This design is an 85-residue minibinder aimed at a DUF6950 domain-containing protein from Brucella, of which the sequence shown may be a single domain. All structures and binding outcomes here are computed, and none comes from an assay.

Target sequence: MSDMLKNFLSDEANRPFSWGFSDCVSTVDRWIRTCTGLSPLAWVDREYSDADGAASVLSDRGGLAVLVNRAMRSQGFVKTDAPTTGDVGLIFHNEKLCMAIHAGDCWFSHDEHGFIGAPLNAVWKAWRIKCQ

Starting binder: SIIDKYYFLRLNPETGKISPVDFSIEEDDPDFADIMSDFGFPEEDLDSYFIYDVSEEEYESLDLSKFSASDFGDNGFLLVKVRKN

Predicted structure:
């Protein structure tokens, strides 16, 4: 898993940010798919291409916290109070929730302003990801 | 009946900044109890929390400067219940 995550994060670091393909939710969904073969957040792989379009999709669906909670529960992913390397979560960054991957000593995320390495205490909720 | 809608204010523990969390949830949402618990408001204890109760019009004009750190619980959130007109 550690090598798999390192390779994944290296590949993601070479992707330009792109709404609907390489944004904070899409990046996390790709990691989950890499680990489990499941794609619980595929609903965000949709037809938006800018921040306004992304906000509209989220608003129509009740907001990020609700959407992620439903999606992860529906696929049987379990919350964890003690996230570790490879787990995924929702973090607060610049007073907004975004999806992130636990990278060991930080939360890795990707927004329209660049890559985020957020402190471990930025997490709001996390889910255990067991790679197969 | 009228369905109340819940919003959340967050106190940033590092900066002390108060800001709204960008979502809301209605009382009749099937995920209500789960989401409320995630913000530190488990349904079985809900009556014990301070809830800032306002109308939709009051919420639209809400002045965040009226709140202080003492209005927030240990979880760092303040619950705002918005009544439908």
């Amino acid at each position: 898993m550690s090598d798999m995550l390192k390779n994944f994060l290296s590949d993601e670091a070479n992707r330009p940010f792109s709404w609907g393909f390489s944004d904070c939710v899409s990046t996390v969904d790709r990691w989950i798919r890499t680990c489990t073969g499941l794609s619980p957040l595929a609903w965000v792989d949709r037809e938006y291409s800018d921040a306004d379009g992304a906000a509209s999709v989220l608003s129509d669906r009740g907001g990020l916290a609700v959407l992620v909670n439903r999606a992860m529960r529906s696929q049987g992913f379990v919350k964890t109070d003690a996230p570790t390397t490879g787990d995924v979560g929702l973090i607060f960054h610049n007073e907004k929730l975004c999806m992130a991957i636990h990278a060991g000593d930080c939360w890795f995320s990707h927004d329209e302003h660049g890559f985020i390495g957020a402190p471990l205490n930025a997490v709001w909720k996390a889910w255990r990801i067991k790679c197969q | 009946s009228i369905i109340d809608k819940y919003y959340f204010l967050r106190l940033n523990p590092e900066t002390g900044k108060i800001s709204p969390v960008d979502f809301s949830i209605e009382e009749d949402d099937p995920d209500f109890a789960d989401i409320m618990s995630d913000f530190g408001f488990p349904e079985e204890d809900l009556d014990s929390y301070f809830i800032y109760d306002v109308s939709e019009e009051e919420y639209e004009s809400l002045d965040l400067s009226k709140f202080s750190a003492s209005d927030f619980g240990d979880n760092g959130f303040l619950l705002v219940k918005v009544r439908k007109n």

The binder starts out lying across helical and strand surfaces of the target. From its first two strands, R10 forms a salt bridge with the target's E95, which also meets binder residues N12, K17 and S19. The binder's R10, V21 and F77 rest against target F92, while its F39 and F77 reach target W124. Binder F23 and I35 cover the target helix around A65, V66 and N69. Alongside them, the binder's acidic D29, D31, D34 and D38 face the target's basic R70, R73, K79 and K125.

## Trial 1: E60S

The complex formed by the target and the binder bearing E60S is predicted to be about as tight as with the starting design. Position 60 lies in the binder's third helix, where neither glutamate nor serine keeps up any contact with the target. The starting design remains the running best.

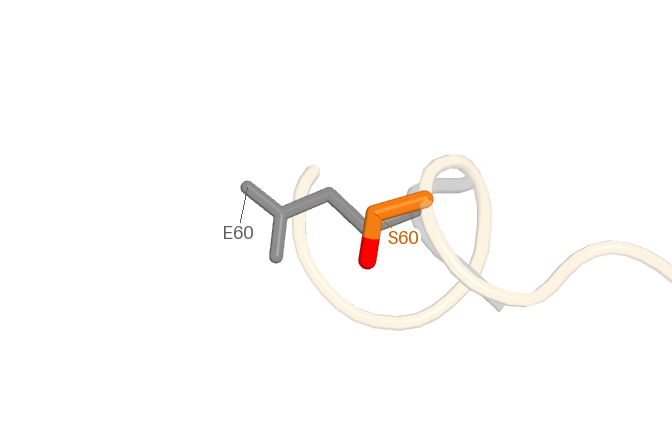
Binder mutation E60S, with the old binder overlaid on the new pose and no target residue near enough to draw; close-ups show the old side chain in gray, the new in orange and target residues in blue. Throughout, dashed lines are the polar contacts of just the one model drawn; the text follows the consensus of the predictions, so the two can differ.

## Trial 2: D31R

Comparing D31R with the running best, the predicted advantage goes to the running best by a wide margin. The loop aspartate forms salt bridges with target R70 and R73, whereas the arginine variant cannot be placed on the target with confidence. Repulsion is the likely cause, since a long, positive side chain would now face the target's arginines. D31 stays.

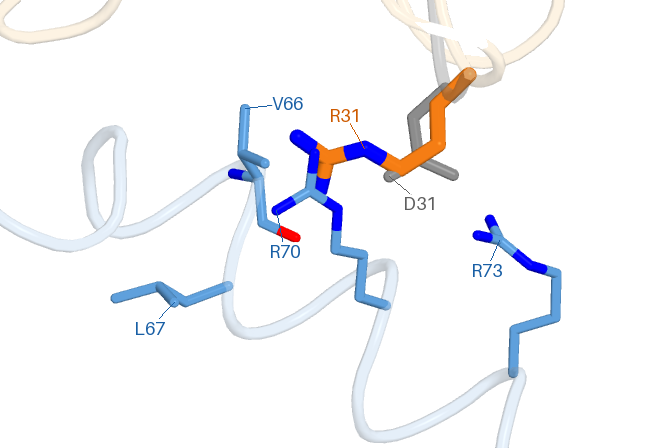
D31R, with the variant overlaid on the earlier design's pose, beside target V66, L67, R70 and R73.

## Trial 3: I3T and F41Y

The way I see it, I3T with F41Y is a large predicted gain for binding. Both positions are in binder loops, and neither holds a lasting target contact before or after. The only interface difference is that binder F23 loses touch with target A65, which does not explain the gain. Each mutation adds a hydroxyl at a formerly hydrophobic position, but neither can be credited alone. Both are carried forward in the new running best.

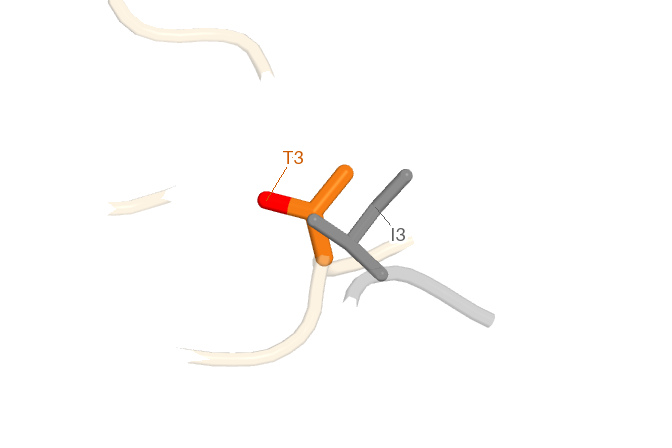
The I3T site on the binder, with no target residue within drawing range.

## Trial 4: L78F

With L78F on the binder, computed binding is flat against the running best. The position is in the fourth strand, next to the interface residue F77, yet neither leucine nor the larger phenylalanine engages the target. Neighboring side chains in a strand usually point opposite ways, which may account for this. The mutation is dropped.

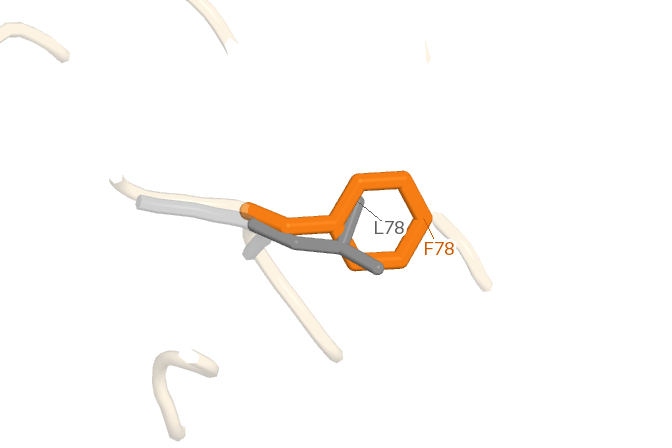
L78F on the binder, with no target residue close enough to show.

## Trial 5: E60S

For the E60S variant, now built on I3T and F41Y, the interface is expected to bind no differently. Once again, neither side chain at this helix position settles against the target, so the lost negative charge seems to matter little. The running best keeps E60.

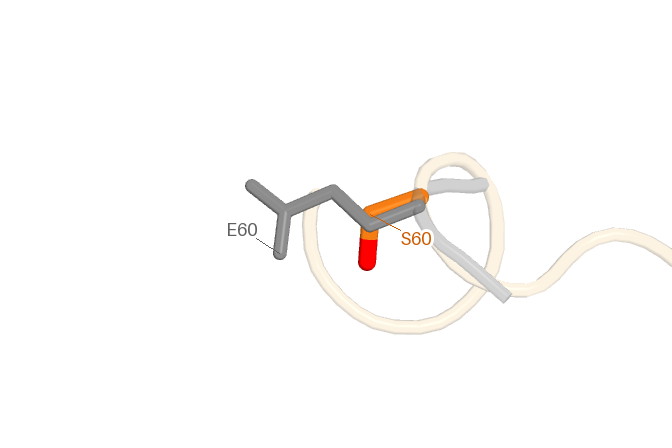
E60S on the binder, with no target residue near enough to include.

## Trial 6: R10L

The complex with the binder bearing R10L is predicted to be much looser than with the running best. In the first strand, arginine both leans on target F92 and pairs with target E95, and leucine keeps only the F92 contact. Binder V21 also leaves F92, and binder D34 lets go of target N69 and K79, although D31 and D38 add contacts. A purely hydrophobic side chain seems a poor match for a site that sets an aromatic ring beside a charge. R10 stays.

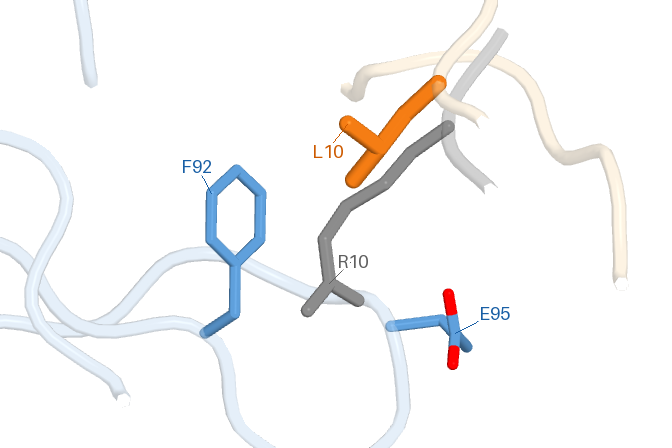
R10L beside target F92 and E95.

## Trial 7: D38L

Between D38L and the running best, the modelled advantage lies heavily with the running best. This aspartate in the binder's first helix forms salt bridges with target K79 and K125. Leucine still fills the space, touching target N69, K79, W124 and K125 with a backbone hydrogen bond to K125, but it cannot pair with either lysine. Binder D34 also loses its bridge to K79, and V21 its contact with target F92. Shape apparently cannot replace negative charge here, and the mutation is dropped.

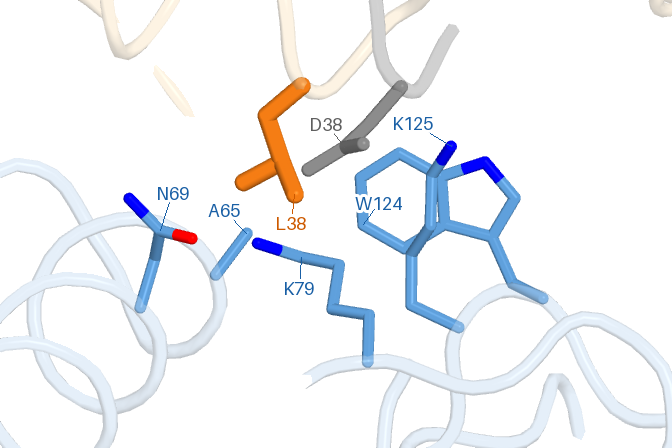
D38L among target A65, N69, K79, W124 and K125.

## Trial 8: D53E

As I read it, D53E is a predicted gain for binding. The side chain, in the third strand, grows by one carbon and has no sustained target contact in either form. Elsewhere, binder F8 and V21 come to rest on target W124, and binder D22 on target G63. In exchange, binder S19 and D34 lose hydrogen bonds to target E95 and N69, and D31 loses its bridge to target R73. Better burial of the tryptophan may drive the gain, though the contacts do not show how position 53 brings it about. D53E joins I3T and F41Y in the running best.

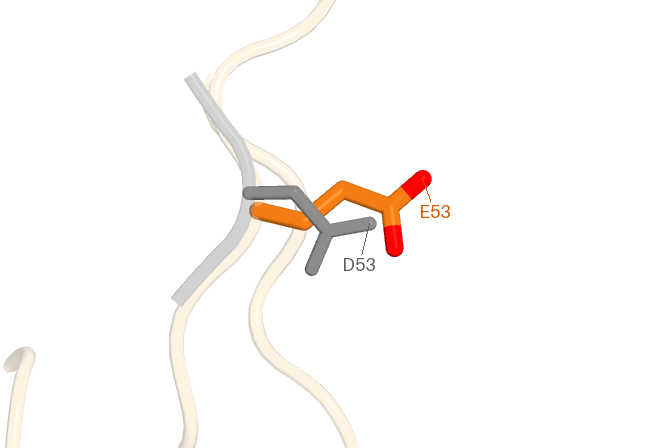
D53E on the binder, with no target residue close enough to draw.

## Trial 9: S24D and F77Y

With S24D and F77Y on the binder, predicted binding is sharply down against the running best. The loop serine makes a main-chain hydrogen bond with target G62, while aspartate merely grazes G62 and V66. At 77, tyrosine keeps target F92 but gives up W124, as do binder F8 and V21. A few new contacts, including binder V21 with target L97, evidently do not compensate. Either the added charge or the added hydroxyl could be responsible, and neither is kept.

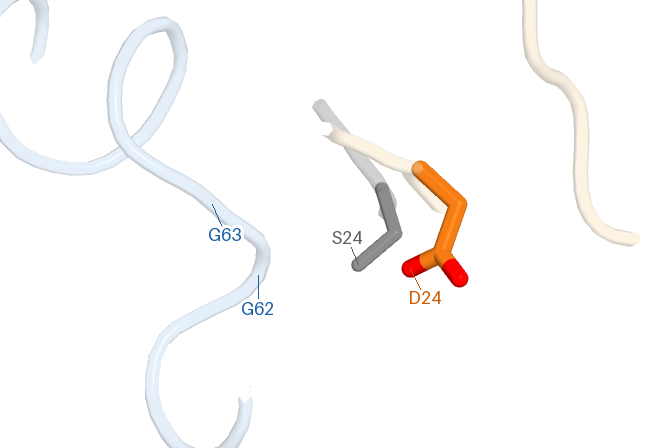
S24D next to target G62 and G63.

## Trial 10: R10F

For the R10F variant, the interface is computed to bind much worse. Phenylalanine reaches both target F92 and E95, but offers no charge to the glutamate, and binder D38 loses its backbone hydrogen bond to target K125. Taken with R10L, this suggests that the site suits arginine's mix of a long hydrocarbon stem and a charged tip better than hydrophobic bulk. R10 is retained.

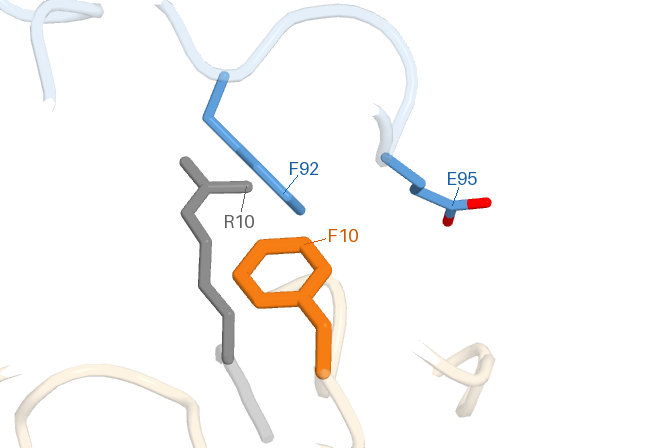
R10F alongside target F92 and E95.

## Trial 11: D22W and D31I

The complex with the binder bearing D22W and D31I is predicted to be looser than with the running best. Binder D22 nestles against target G63 and L64 and hydrogen-bonds to the main chain of L64 and A65. Tryptophan loses those bonds and lies against target S59, G62 and G63. Isoleucine at 31 touches target R70 and R73 but forfeits the salt bridge to R70. Binder F8 and V21 also leave target W124. Trading polar pairing for bulk seems unhelpful, though the blame cannot be divided. Both mutations are dropped.

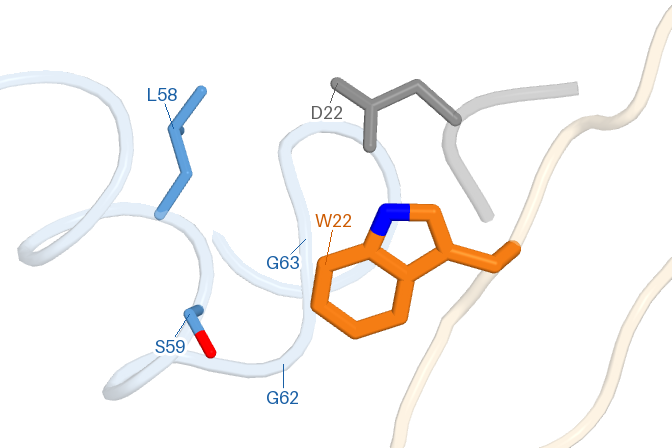
D22W, with the old binder overlaid on the new pose, near target L58, S59, G62 and G63.

## Trial 12: F23Y

Setting F23Y against the running best, the predicted advantage goes strongly to the running best. The loop phenylalanine sits on target A65 and V66, while tyrosine leaves V66 and touches G63, A65 and L97. Binder F8 and V21 come off target W124 and K17 off target E95, though D31 regains target R73. The hydroxyl probably fits badly on this small nonpolar patch and displaces the ring. F23 stays.

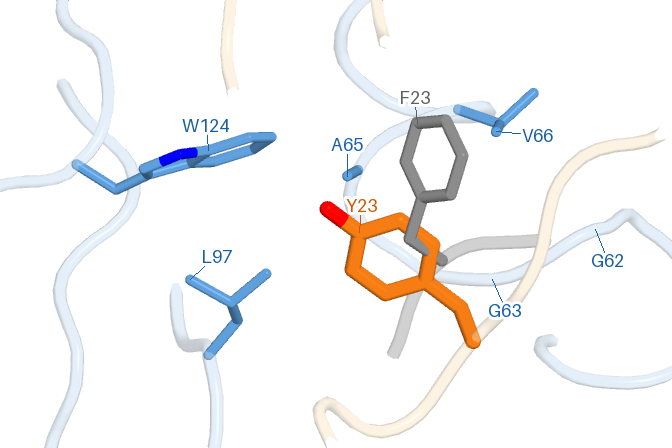
F23Y among target G62, G63, A65, V66, L97 and W124.

## Trial 13: D22G and D38K

To my eye, D22G with D38K is a large predicted loss for binding. No reliable bound arrangement emerges, so there are no new contacts to read. Glycine may loosen the loop that bonds to the backbone of target L64 and A65. Lysine reverses the charge of D38, which in the running best pairs with target R73 and K79 and hydrogen-bonds to N69. Repulsion there would agree with D38L, but this trial does not isolate it. Neither mutation is kept.

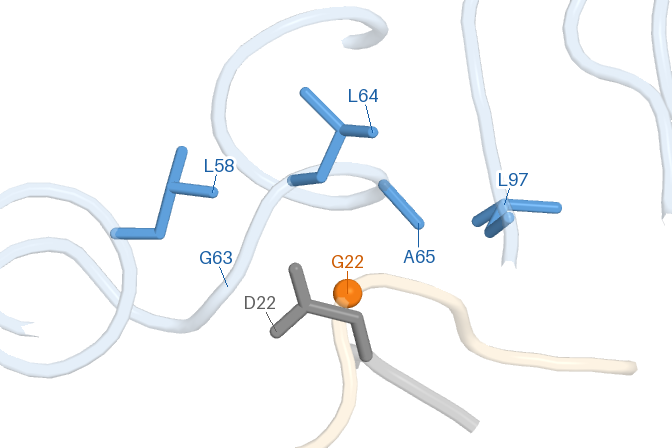
D22G near target L58, G63, L64, A65 and L97.

## Trial 14: N12D

With N12D on the binder, expected binding is level with the running best. The first-strand asparagine hydrogen-bonds to target E95, and aspartate instead puts a like charge beside it. Binder R10 loses its salt bridge to E95, while S19 moves against that residue. The contacts alone would suggest a loss and do not explain the tie. It does caution that the salt bridge may be only part of R10's value. N12 stays.

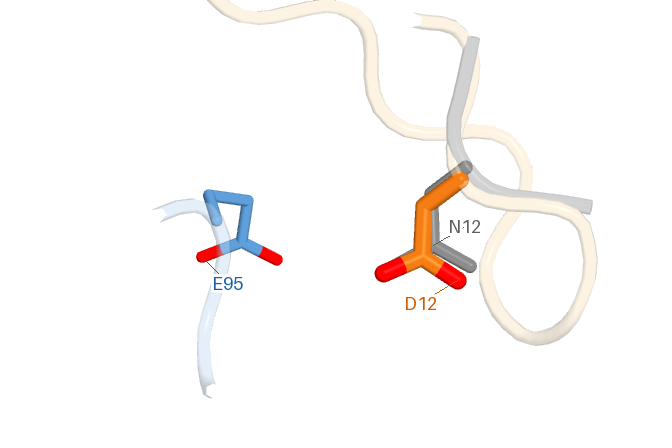
N12D beside target E95.

## Trial 15: D29Q and F77I

For the variant with D29Q and F77I, the interface is predicted to bind far worse. Glutamine at loop position 29 loses the salt bridge to target R70, and isoleucine at 77 no longer reaches target F92 or W124. The binder shifts on the target, with F8 leaving W124 and both R10 and N12 losing their bonds to target E95. Either missing anchor could cause the movement. The running best is unchanged.

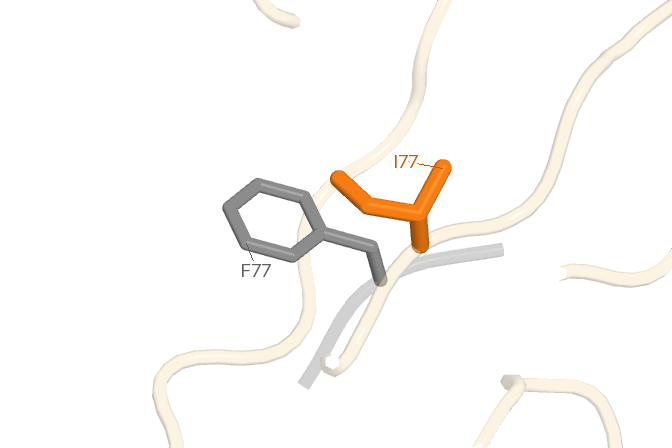
F77I, with the old binder overlaid on the new pose and no target residue near enough to draw.

## Trial 16: D31S and F39H

The complex with the binder bearing D31S and F39H is modelled as much looser than with the running best. Serine only brushes target R70, where aspartate forms a salt bridge. In the first helix, F39 spans target A65, N69, W124 and K125, and the smaller, more polar histidine keeps only W124 and K125. Binder I35 and D38 also lose packing against target V66 and N69. Together the mutations appear to weaken the hold on the target helix, and both are dropped.

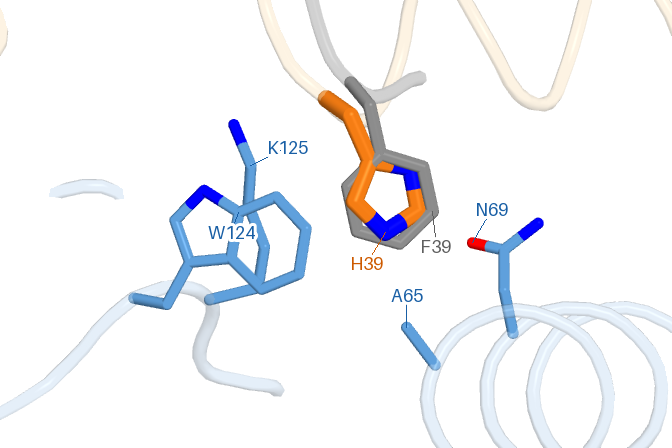
F39H among target A65, N69, W124 and K125.

## Trial 17: S19Y and D22N

Weighing S19Y with D22N against the running best, the computed advantage falls decisively to the running best. In the second strand, tyrosine lies against target E95, which serine hardly reaches, and binder K17 gains a salt bridge there as R10 and N12 lose their bonds. Asparagine at 22 abandons target G63, L64 and A65 for a hydrogen bond to the backbone of L97. Binder F8 leaves target W124. Aspartate may be better at accepting backbone hydrogen bonds at the start of the target helix, but the tyrosine could also be responsible. Neither is carried forward.

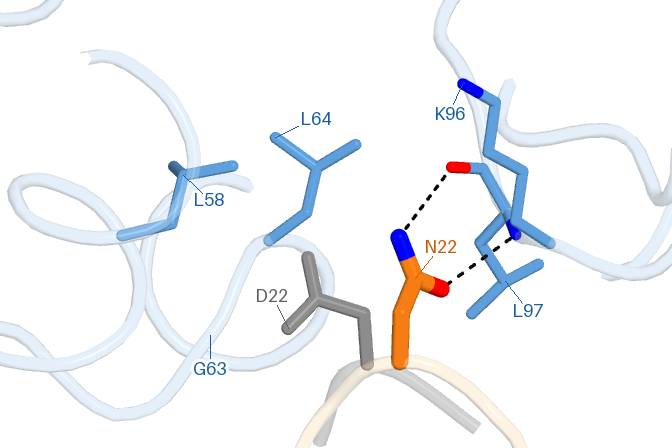
D22N near target L58, G63, L64, K96 and L97.

## Trial 18: F39M

In my view, F39M is a large predicted loss for binding. Methionine retains target W124 but loses A65, N69 and K125. Binder F8 and V21 leave W124, and D22 moves from target G63 to the backbone of L97, while S19 gains a hydrogen bond to target E95. Hydrophobicity alone seems insufficient: a broad, rigid, nonpolar ring probably spans this site best, which also fits the histidine variant. F39 stays.

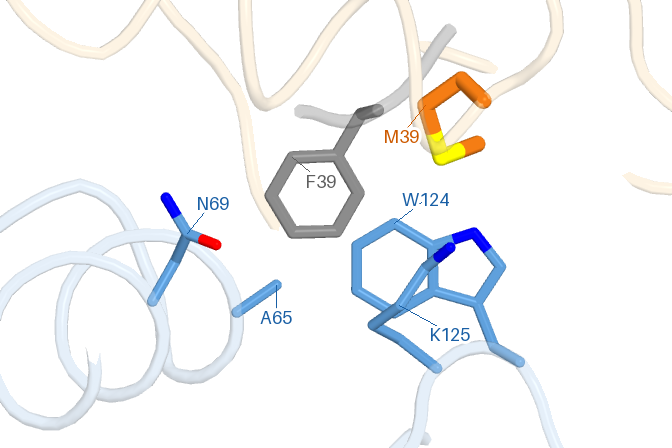
F39M among target A65, N69, W124 and K125.

## The best design and what the target wants

The best design carries I3T, F41Y and D53E. It is predicted to bind far better than the start, with a confidently modelled interface.

Final binder: SITDKYYFLRLNPETGKISPVDFSIEEDDPDFADIMSDFGYPEEDLDSYFIYEVSEEEYESLDLSKFSASDFGDNGFLLVKVRKN

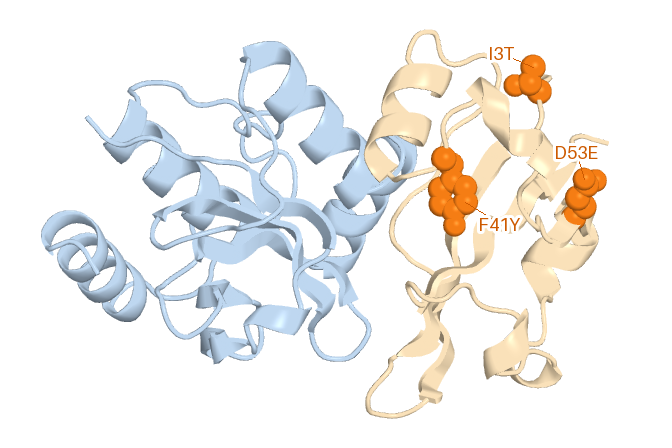
The whole final complex, with the target in pale blue, the binder in pale orange and the side chains that differ from the start as orange spheres.

None of the retained mutations touches the target steadily, so their benefit appears indirect, and positions outside the interface deserve attention. At the interface itself, the predictions favor the original side chains.

They favor nonpolar cover for target A65, V66, F92 and W124, supplied by binder F23, F39 and F77 with support from F8, V21 and I35. Phenylalanine is preferred over tyrosine at 23 and over methionine at 39, while the evidence at 77 comes only from paired mutations. Many weaker variants uncover part of W124.

They also favor acidic binder residues opposite the target's R70, R73 and K79. The case is clearest for D31 and D38, with D29 and D34 completing the patch. Arginine is preferred at binder position 10, between target F92 and E95, whereas position 12 tolerates aspartate. The binder loop from D22 to S24 appears best left to hydrogen-bond with the backbone of target G62, L64 and A65, although its ends are only ever changed alongside other positions. The predictions argue against positive charge facing the basic patch, hydrophobic replacements for R10 or D38, and polar additions to the ring at 23.